The target was Sus1, a subunit of the SAGA complex from Schizosaccharomyces.

Target sequence: MYDLIFSTKMTTEKIVEQLYETGDYERLANELEYKLESCGWTTQLRDYTRGIVNSDSKIDFQKLYESALQSATESIPDSVKMDLLKDIKTCVLKLANPPESANGGNKM

Starting minibinder sequence: MKISKAIKKVKKVLAALKEKFKDDPELQKLIDKFEKKLIKFIKKNPGSPEAFLMLQIFKAIVEAFAGDDDDKKEELKKLLKKFLKKID

The two are predicted to dock like this:
Amino acid sequence: MYDLIFSTKMTTEKIVEQLYETGDYERLANELEYKLESCGWTTQLRDYTRGIVNSDSKIDFQKLYESALQSATESIPDSVKMDLLKDIKTCVLKLANPPESANGGNKM
Amino acid sequence: MKISKAIKKVKKVLAALKEKFKDDPELQKLIDKFEKKLIKFIKKNPGSPEAFLMLQIFKAIVEAFAGDDDDKKEELKKLLKKFLKKID
Repeated sequence: MYDLIFSTKMTTEKIVEQLYETGDYERLANELEYKLESCGWTTQLRDYTRGIVNSDSKIDFQKLYESALQSATESIPDSVKMDLLKDIKTCVLKLANPPESANGGNKM
Repeated sequence: MKISKAIKKVKKVLAALKEKFKDDPELQKLIDKFEKKLIKFIKKNPGSPEAFLMLQIFKAIVEAFAGDDDDKKEELKKLLKKFLKKID
């Protein structure tokens, strides 16, 4: 499905530029942040990071950052990933089918 | 200009983090250095979701070290100085 957008001469960079212009990129980033905060992901990342710091008093910051990045990525709940993917899909489909009306509520 | 909203968000989050540590000007300067580097990353990589992850990881690390005592804060500052030199 998303390949259809790319075969219409849109690149990933052009898609991202349009998401910025429509405000969808910021909305998607805010939704992700909100969902992660609401499900306790930010607290889990903080607790994981503190656990490493407390258990290894000589840890290098780069190793801590790399461990935290892996944990942050792995601990994103599947429901959050699926919700975000659904929203991204909707945004990409809107780029493929631009609105025909200025009022938005009357697209016919 | 298309990335200015992402940059505004980064500044807002890091300002809140600096407010948590308003009594530590050295840590605030290190947070400012990270902010500058993250903004450069966003400009070089528009639309990359890694900027949000980098922001949240940085925030988590600062809060993990600096939330409890002054010894942990000083260790954080040493580690942040090394880290910020490496992420050119």

All structures and effects on binding were computed, not measured, and reflect how a structure prediction model judged each interface.

Mutating the binder's Lys2 to Ile and Ala64 to Phe was predicted to weaken binding to the target. These added hydrophobic bulk to the N-terminal loop and helix 3, respectively. Neither the variant nor the starting design could be placed on Sus1 with confidence, so contacts offered no explanation.

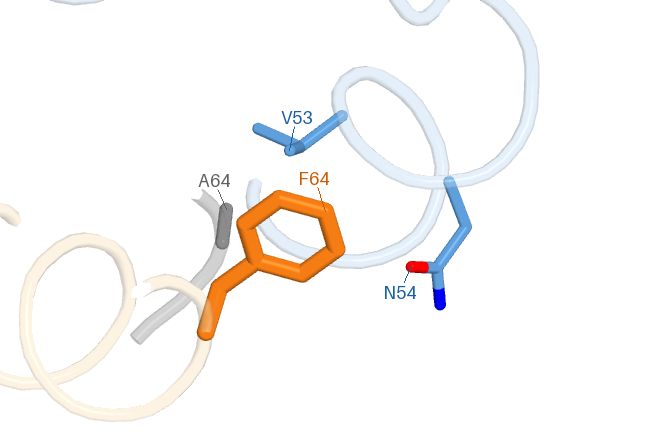
Ala64 to Phe near target Val53 and Asn54, with the old binder overlaid on the new pose (old side chain gray, new one orange, target residues blue). In every panel, a dashed line is a polar contact in that particular model; a bond that most other predictions lack is treated as absent in the text.

The modelled grip of the Gly47 to Lys, Glu75 to Asp variant neither tightened nor loosened appreciably. A flexible loop glycine gained a positive side chain, and an acid in helix 4 became shorter. The binding mode remained uncertain, and the starting design was kept.

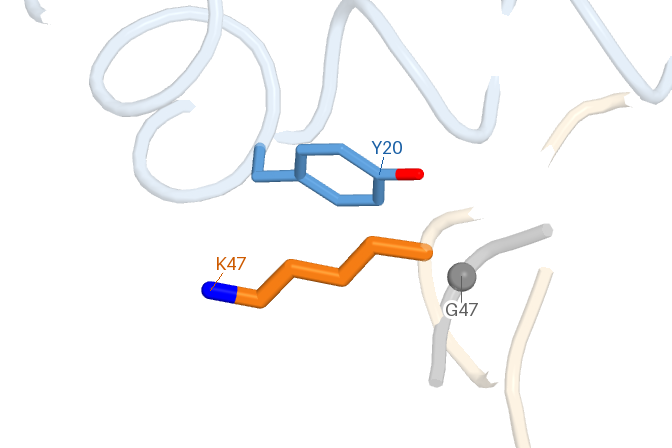
Gly47 to Lys near target Tyr20, with the old binder overlaid on the new pose.

Ile57 to Phe with Lys72 to Leu probably left the binder holding the target less tightly, according to the prediction. Helix 3 exchanged a branched side chain for a larger ring, while a loop lost a charged hydrogen-bond donor. No reliable pose showed which mattered.

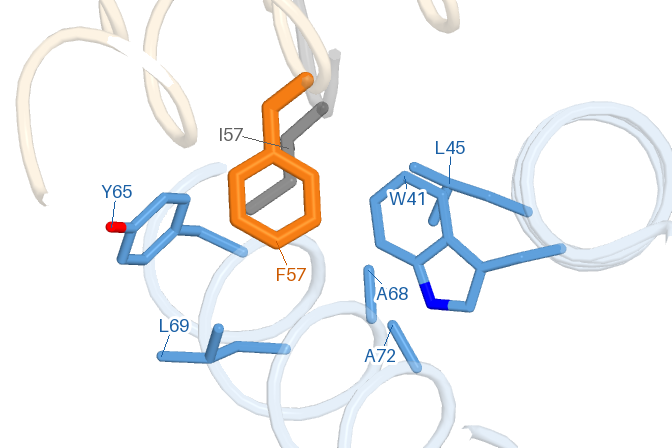
Ile57 to Phe among target Trp41, Leu45, Tyr65, Ala68, Leu69 and Ala72.

Phe52 to Ala with Phe83 to Val weakened predicted binding relative to the starting design. Helices 3 and 4 each lost an aromatic ring. This may have removed surface needed for packing, although the binder's placement was too uncertain to tell.

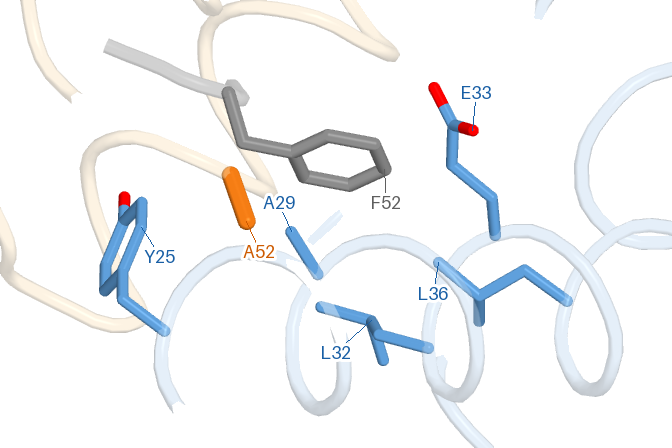
Phe52 to Ala near target Tyr25, Ala29, Leu32, Glu33 and Leu36.

The computed grip of the Gln56 to Phe, Leu79 to Val variant loosened. A polar amide in helix 3 became an aromatic ring, and a hydrophobic side chain in helix 4 shrank. Without a dependable pose, neither mutation could be singled out.

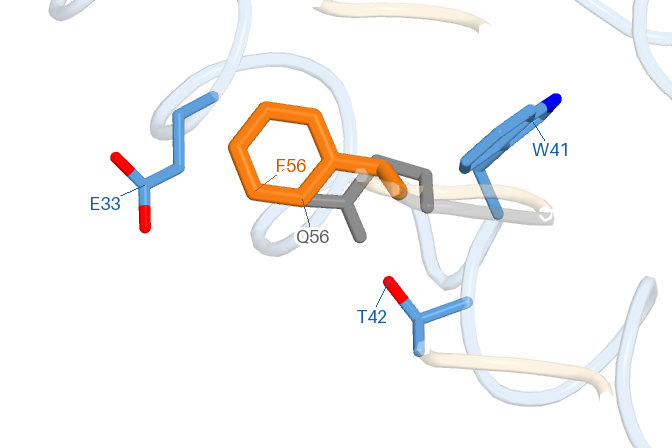
Gln56 to Phe near target Glu33, Trp41 and Thr42.

With Ala64 to Leu and Phe65 to Leu, the binder was expected to bind less tightly than the starting design. These neighbors in helix 3 stayed hydrophobic, but one grew and the other lost its ring. The contacts were unresolved, though the result suggested that shape mattered here.

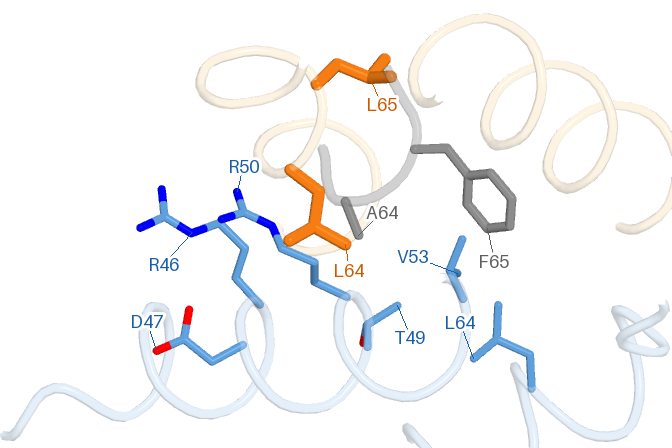
Ala64 to Leu and Phe65 to Leu near target Arg46, Thr49, Arg50, Val53 and Leu64.

Ala64 to Asp with Phe83 to Met was predicted to weaken binding. Aspartate brought a negative charge to helix 3 and suits helices less well than alanine, while methionine replaced a rigid ring in helix 4 with a flexible chain. Either could have been costly, but no trustworthy pose emerged.

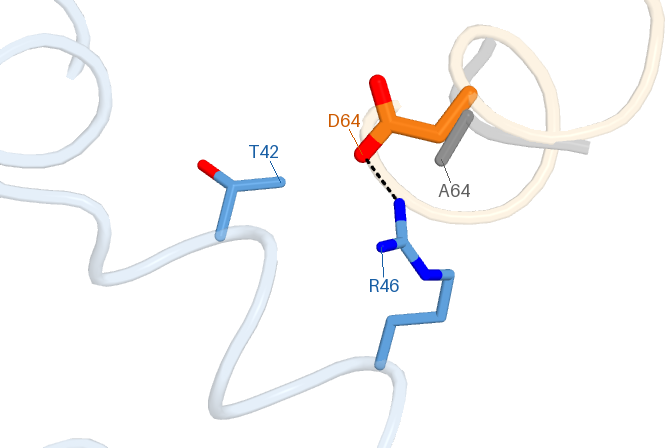
Ala64 to Asp near target Thr42 and Arg46, with the old binder overlaid on the new pose.

The modelled grip of the Ala6 to Val, Phe52 to His variant loosened. Valine added branching in helix 1, and histidine kept a ring at position 52 but made it smaller and more polar. The pose stayed uncertain, leaving the cause open.

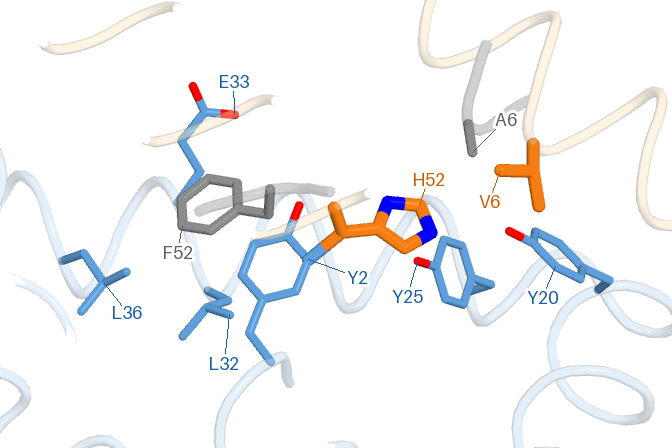
Phe52 to His and Ala6 to Val, shown with target Tyr2, Tyr20, Tyr25, Leu32, Glu33 and Leu36.

Gly47 to Trp with Glu63 to Gln probably left the binder holding on about as tightly as before, by the model's estimate. The loop gained a large ring and helix 3 lost a negative charge, yet no definite binding mode appeared. The variant was not adopted.

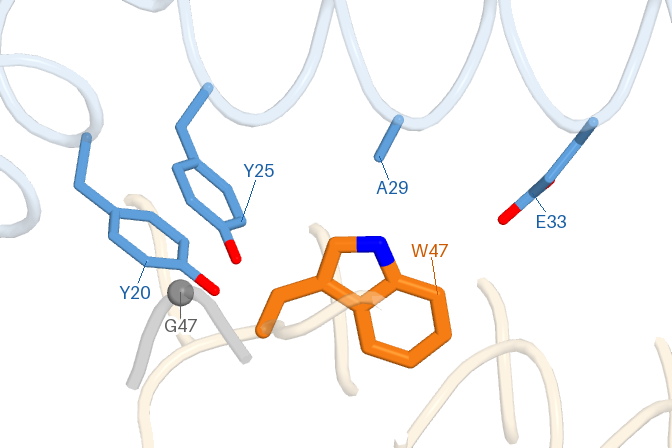
Gly47 to Trp near target Tyr20, Tyr25, Ala29 and Glu33, with the old binder overlaid on the new pose.

Glu63 to Asp, made alone, left predicted binding essentially unchanged. It preserved the charge in helix 3 while shortening the side chain by one carbon. With no reliable pose before or after, this said little about the reach needed there, and glutamate stayed.

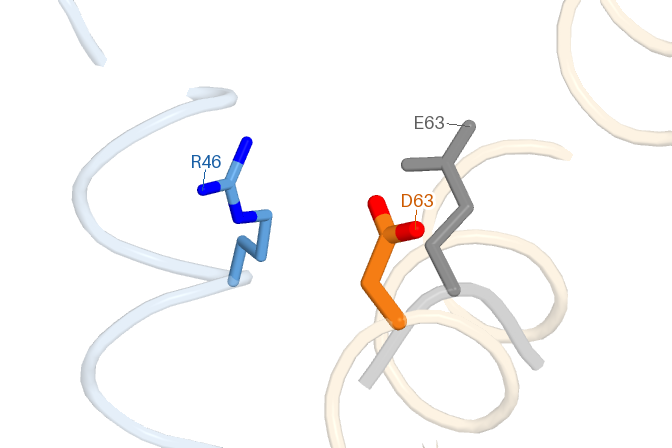
Glu63 to Asp near target Arg46.

The computed grip of the Lys5 to Ser, Gln56 to Thr variant was neither clearly tighter nor looser. Short hydroxyl-bearing side chains replaced longer polar ones in helices 1 and 3. The interface remained undefined, and the starting design was still the best design so far.

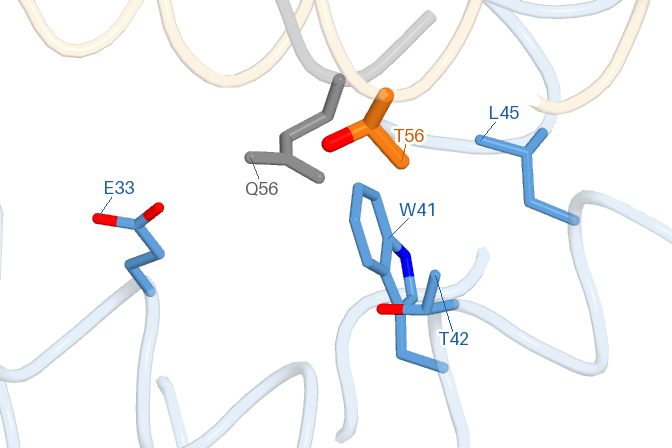
Gln56 to Thr near target Glu33, Trp41, Thr42 and Leu45.

Phe52 to Asn with Phe65 to Val was expected to leave the binder binding less tightly. Helix 3 lost two rings, one to a small amide and one to a short branched group. Lost hydrophobic surface was a plausible cause, but no dependable contacts were available to support it.

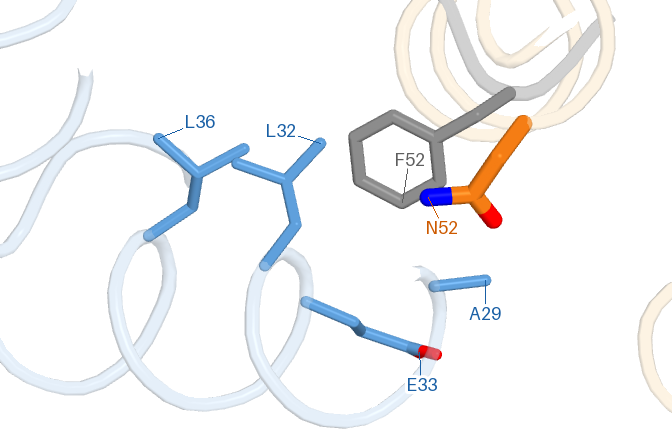
Phe52 to Asn near target Ala29, Leu32, Glu33 and Leu36.

Phe52 to Val with Lys86 to Ala weakened predicted binding. Position 52 stayed hydrophobic but shrank, and helix 4 lost a long, charged side chain. The pose was again unsettled. Alanine, histidine, asparagine and valine had now each accompanied a loss at position 52, suggesting a preference for phenylalanine, although each came with a second mutation.

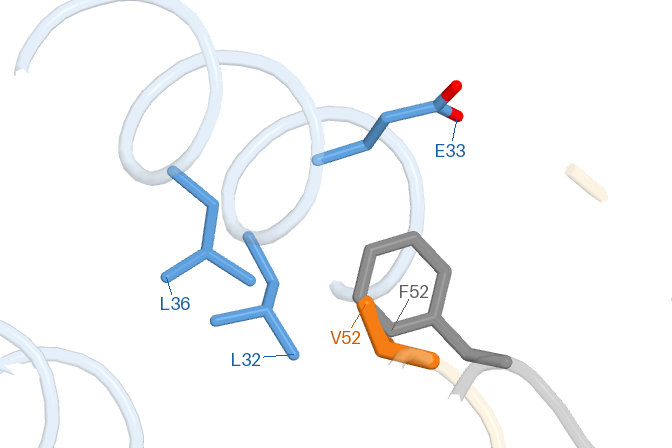
Phe52 to Val near target Leu32, Glu33 and Leu36.

The predicted grip of the Lys5 to Arg, Lys59 to Ile variant tightened greatly. Where the starting design had no settled position, this one docked with confidence. Arg5, in helix 1, formed a salt bridge with the target's Glu33, a pairing suited to arginine's broad, positively charged guanidinium group. The binder's Ile59, in helix 3, made no consistent contact with Sus1, so any benefit was presumably indirect, perhaps through the binder's own packing. Neither mutation was tested alone, and both were carried forward in the best design so far.

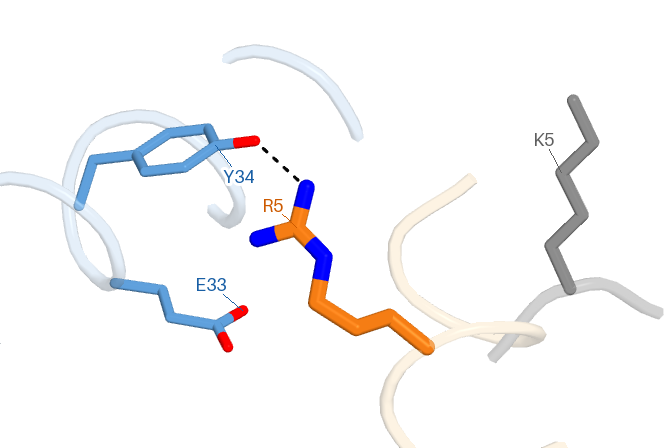
Lys5 to Arg near target Glu33 and Tyr34, with the old binder overlaid on the new pose.

Asp68 to Gln probably left the binder binding more tightly, the model indicated. In the loop after helix 3, the aspartate had only grazed the target's Val53 and Asn54. Glutamine packed against that valine and hydrogen-bonded to the asparagine. Its extra carbon likely supplied the reach, and a neutral amide, which can both donate and accept hydrogen bonds, is easier to place beside a hydrophobic group than a charged acid is. This single mutation joined the best design so far.

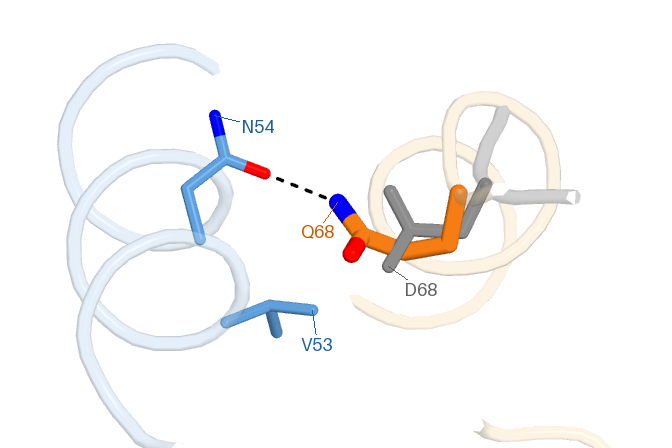
Asp68 to Gln beside target Val53 and Asn54.

Ala64 to Val with Lys72 to His was predicted to weaken binding sharply. Ala64 had nestled against the target's Thr49, Arg50 and Val53, and valine kept only the latter two. Lys72 had hydrogen-bonded to the backbone of the target's Val53 and Asp56 and lain against its Ile59, whereas the shorter histidine made no lasting contact. The binder's Phe65 also lost its packing on target Ile59, and Gln68 its packing on target Val53. A new contact between binder Met54 and target Tyr65 did not make up the difference.

Crowding at position 64 and the loss of lysine's long reach may both have contributed. That reading fitted the earlier losses with Phe, Leu or Asp at 64 and Leu at 72, though none was isolated. Both mutations were discarded.

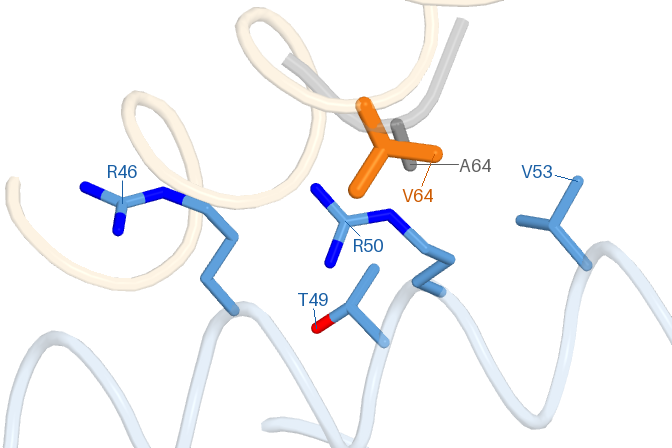
Ala64 to Val near target Arg46, Thr49, Arg50 and Val53.

The modelled grip of the Leu79 to Val, Lys82 to Glu variant tightened. In helix 4, Leu79 had packed against the target's Phe61, while the smaller valine only brushed that ring and the target's Ile59. Position 82 rested on Phe61 before and after its charge reversal. Meanwhile, the binder's Glu75 gained both packing and a backbone hydrogen bond with target Ile59, suggesting that helix 4 had settled closer to this target loop. Leu79 to Val had earlier been part of a weaker variant, so it could not be credited alone. Both mutations entered the best design so far.

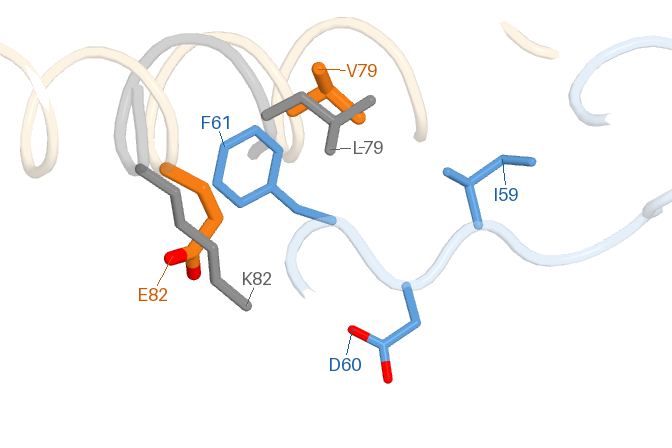
Leu79 to Val and Lys82 to Glu near target Ile59, Asp60 and Phe61.

Ile57 to Val with Glu63 to Asp was expected to leave the binder binding less tightly than the best design so far. Valine met the same target residues as isoleucine, Tyr65, Ala68 and Leu69, but with one carbon fewer, and the binder's Leu53 lost touch with target Leu69. Glu63 had formed a salt bridge with the target's Arg46, whereas aspartate packed against that arginine and paired with target Arg50. Binder Arg5 gained a bridge to target Glu33, and binder Phe52 gained packing on target Leu36. Despite these additions, a looser hydrophobic fit around position 57 may have prevailed, and the variant was dropped.

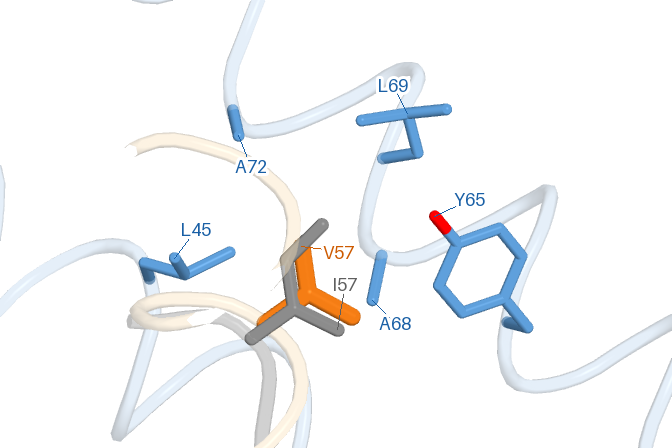
Ile57 to Val among target Leu45, Tyr65, Ala68, Leu69 and Ala72.

Gly47 to Tyr with Glu63 to Asp left predicted binding about the same. Glycine had scarcely reached the target's Tyr25 and Ala29, while tyrosine packed against target Tyr20, Tyr25 and Glu26 and hydrogen-bonded to that glutamate. Asp63 again moved the salt bridge from target Arg46 to Arg50. The added contacts brought no net gain, so either they mattered little or the two mutations offset each other. The result also pointed toward Ile57 to Val as the likelier cause of the preceding loss. Neither mutation was kept.

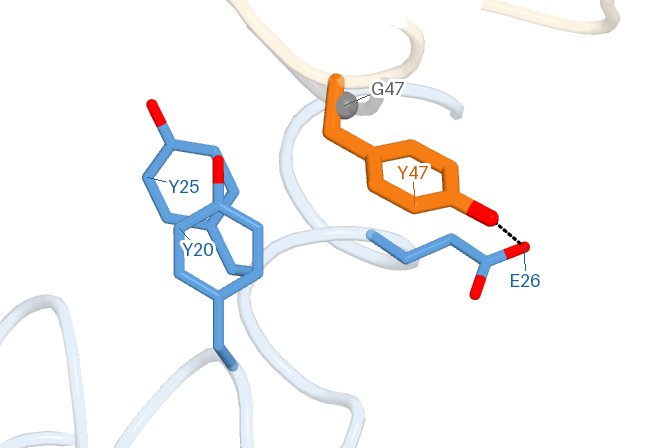
Gly47 to Tyr beside target Tyr20, Tyr25 and Glu26.

The best design overall carried Lys5 to Arg, Lys59 to Ile, Asp68 to Gln, Leu79 to Val and Lys82 to Glu. It had a confidently modelled interface and far stronger predicted binding than the starting design.

Final sequence: MKISRAIKKVKKVLAALKEKFKDDPELQKLIDKFEKKLIKFIKKNPGSPEAFLMLQIFIAIVEAFAGQDDDKKEELKKVLKEFLKKID

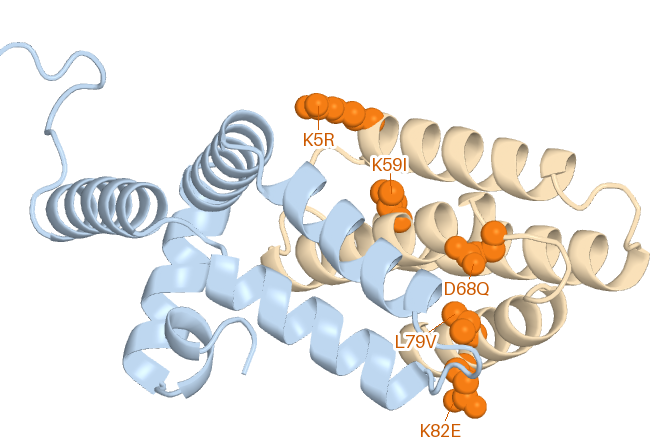
The final complex, with the target pale blue, the binder pale orange and side chains that differ from the start as orange spheres.

The predictions favored a binder whose helix 3 laid well-fitted hydrophobic side chains along Sus1. Its Phe52 and Leu53, joined by Gln56, covered target Trp41, and its Ile57 met target Tyr65, Ala68 and Leu69. The small Ala60 and Ala64 sat close to target Thr49, with binder Ile61 alongside, and binder Phe65 covered target Val53 and Ile59. From helix 4, Phe83 and Lys86 packed on target Phe61 and Tyr65, with Glu82 also on Phe61.

Around this core, the predictions favored long polar side chains. Binder Arg5 faced the target's acidic residues, pairing with Glu37 in the final model, and binder Glu63 paired with target Arg46. Binder Gln68 hydrogen-bonded to target Asn54, while binder Lys72 and Glu75 reached the target's backbone at Val53, Asp56 and Ile59.

Changes to avoid, with the caution that all were tested in pairs, were enlarging the binder's Ala64, resizing Ile57, replacing Lys72, and giving up phenylalanine at 52, 65 or 83. Added bulk at binder position 47 brought no predicted advantage, even when it made new contacts.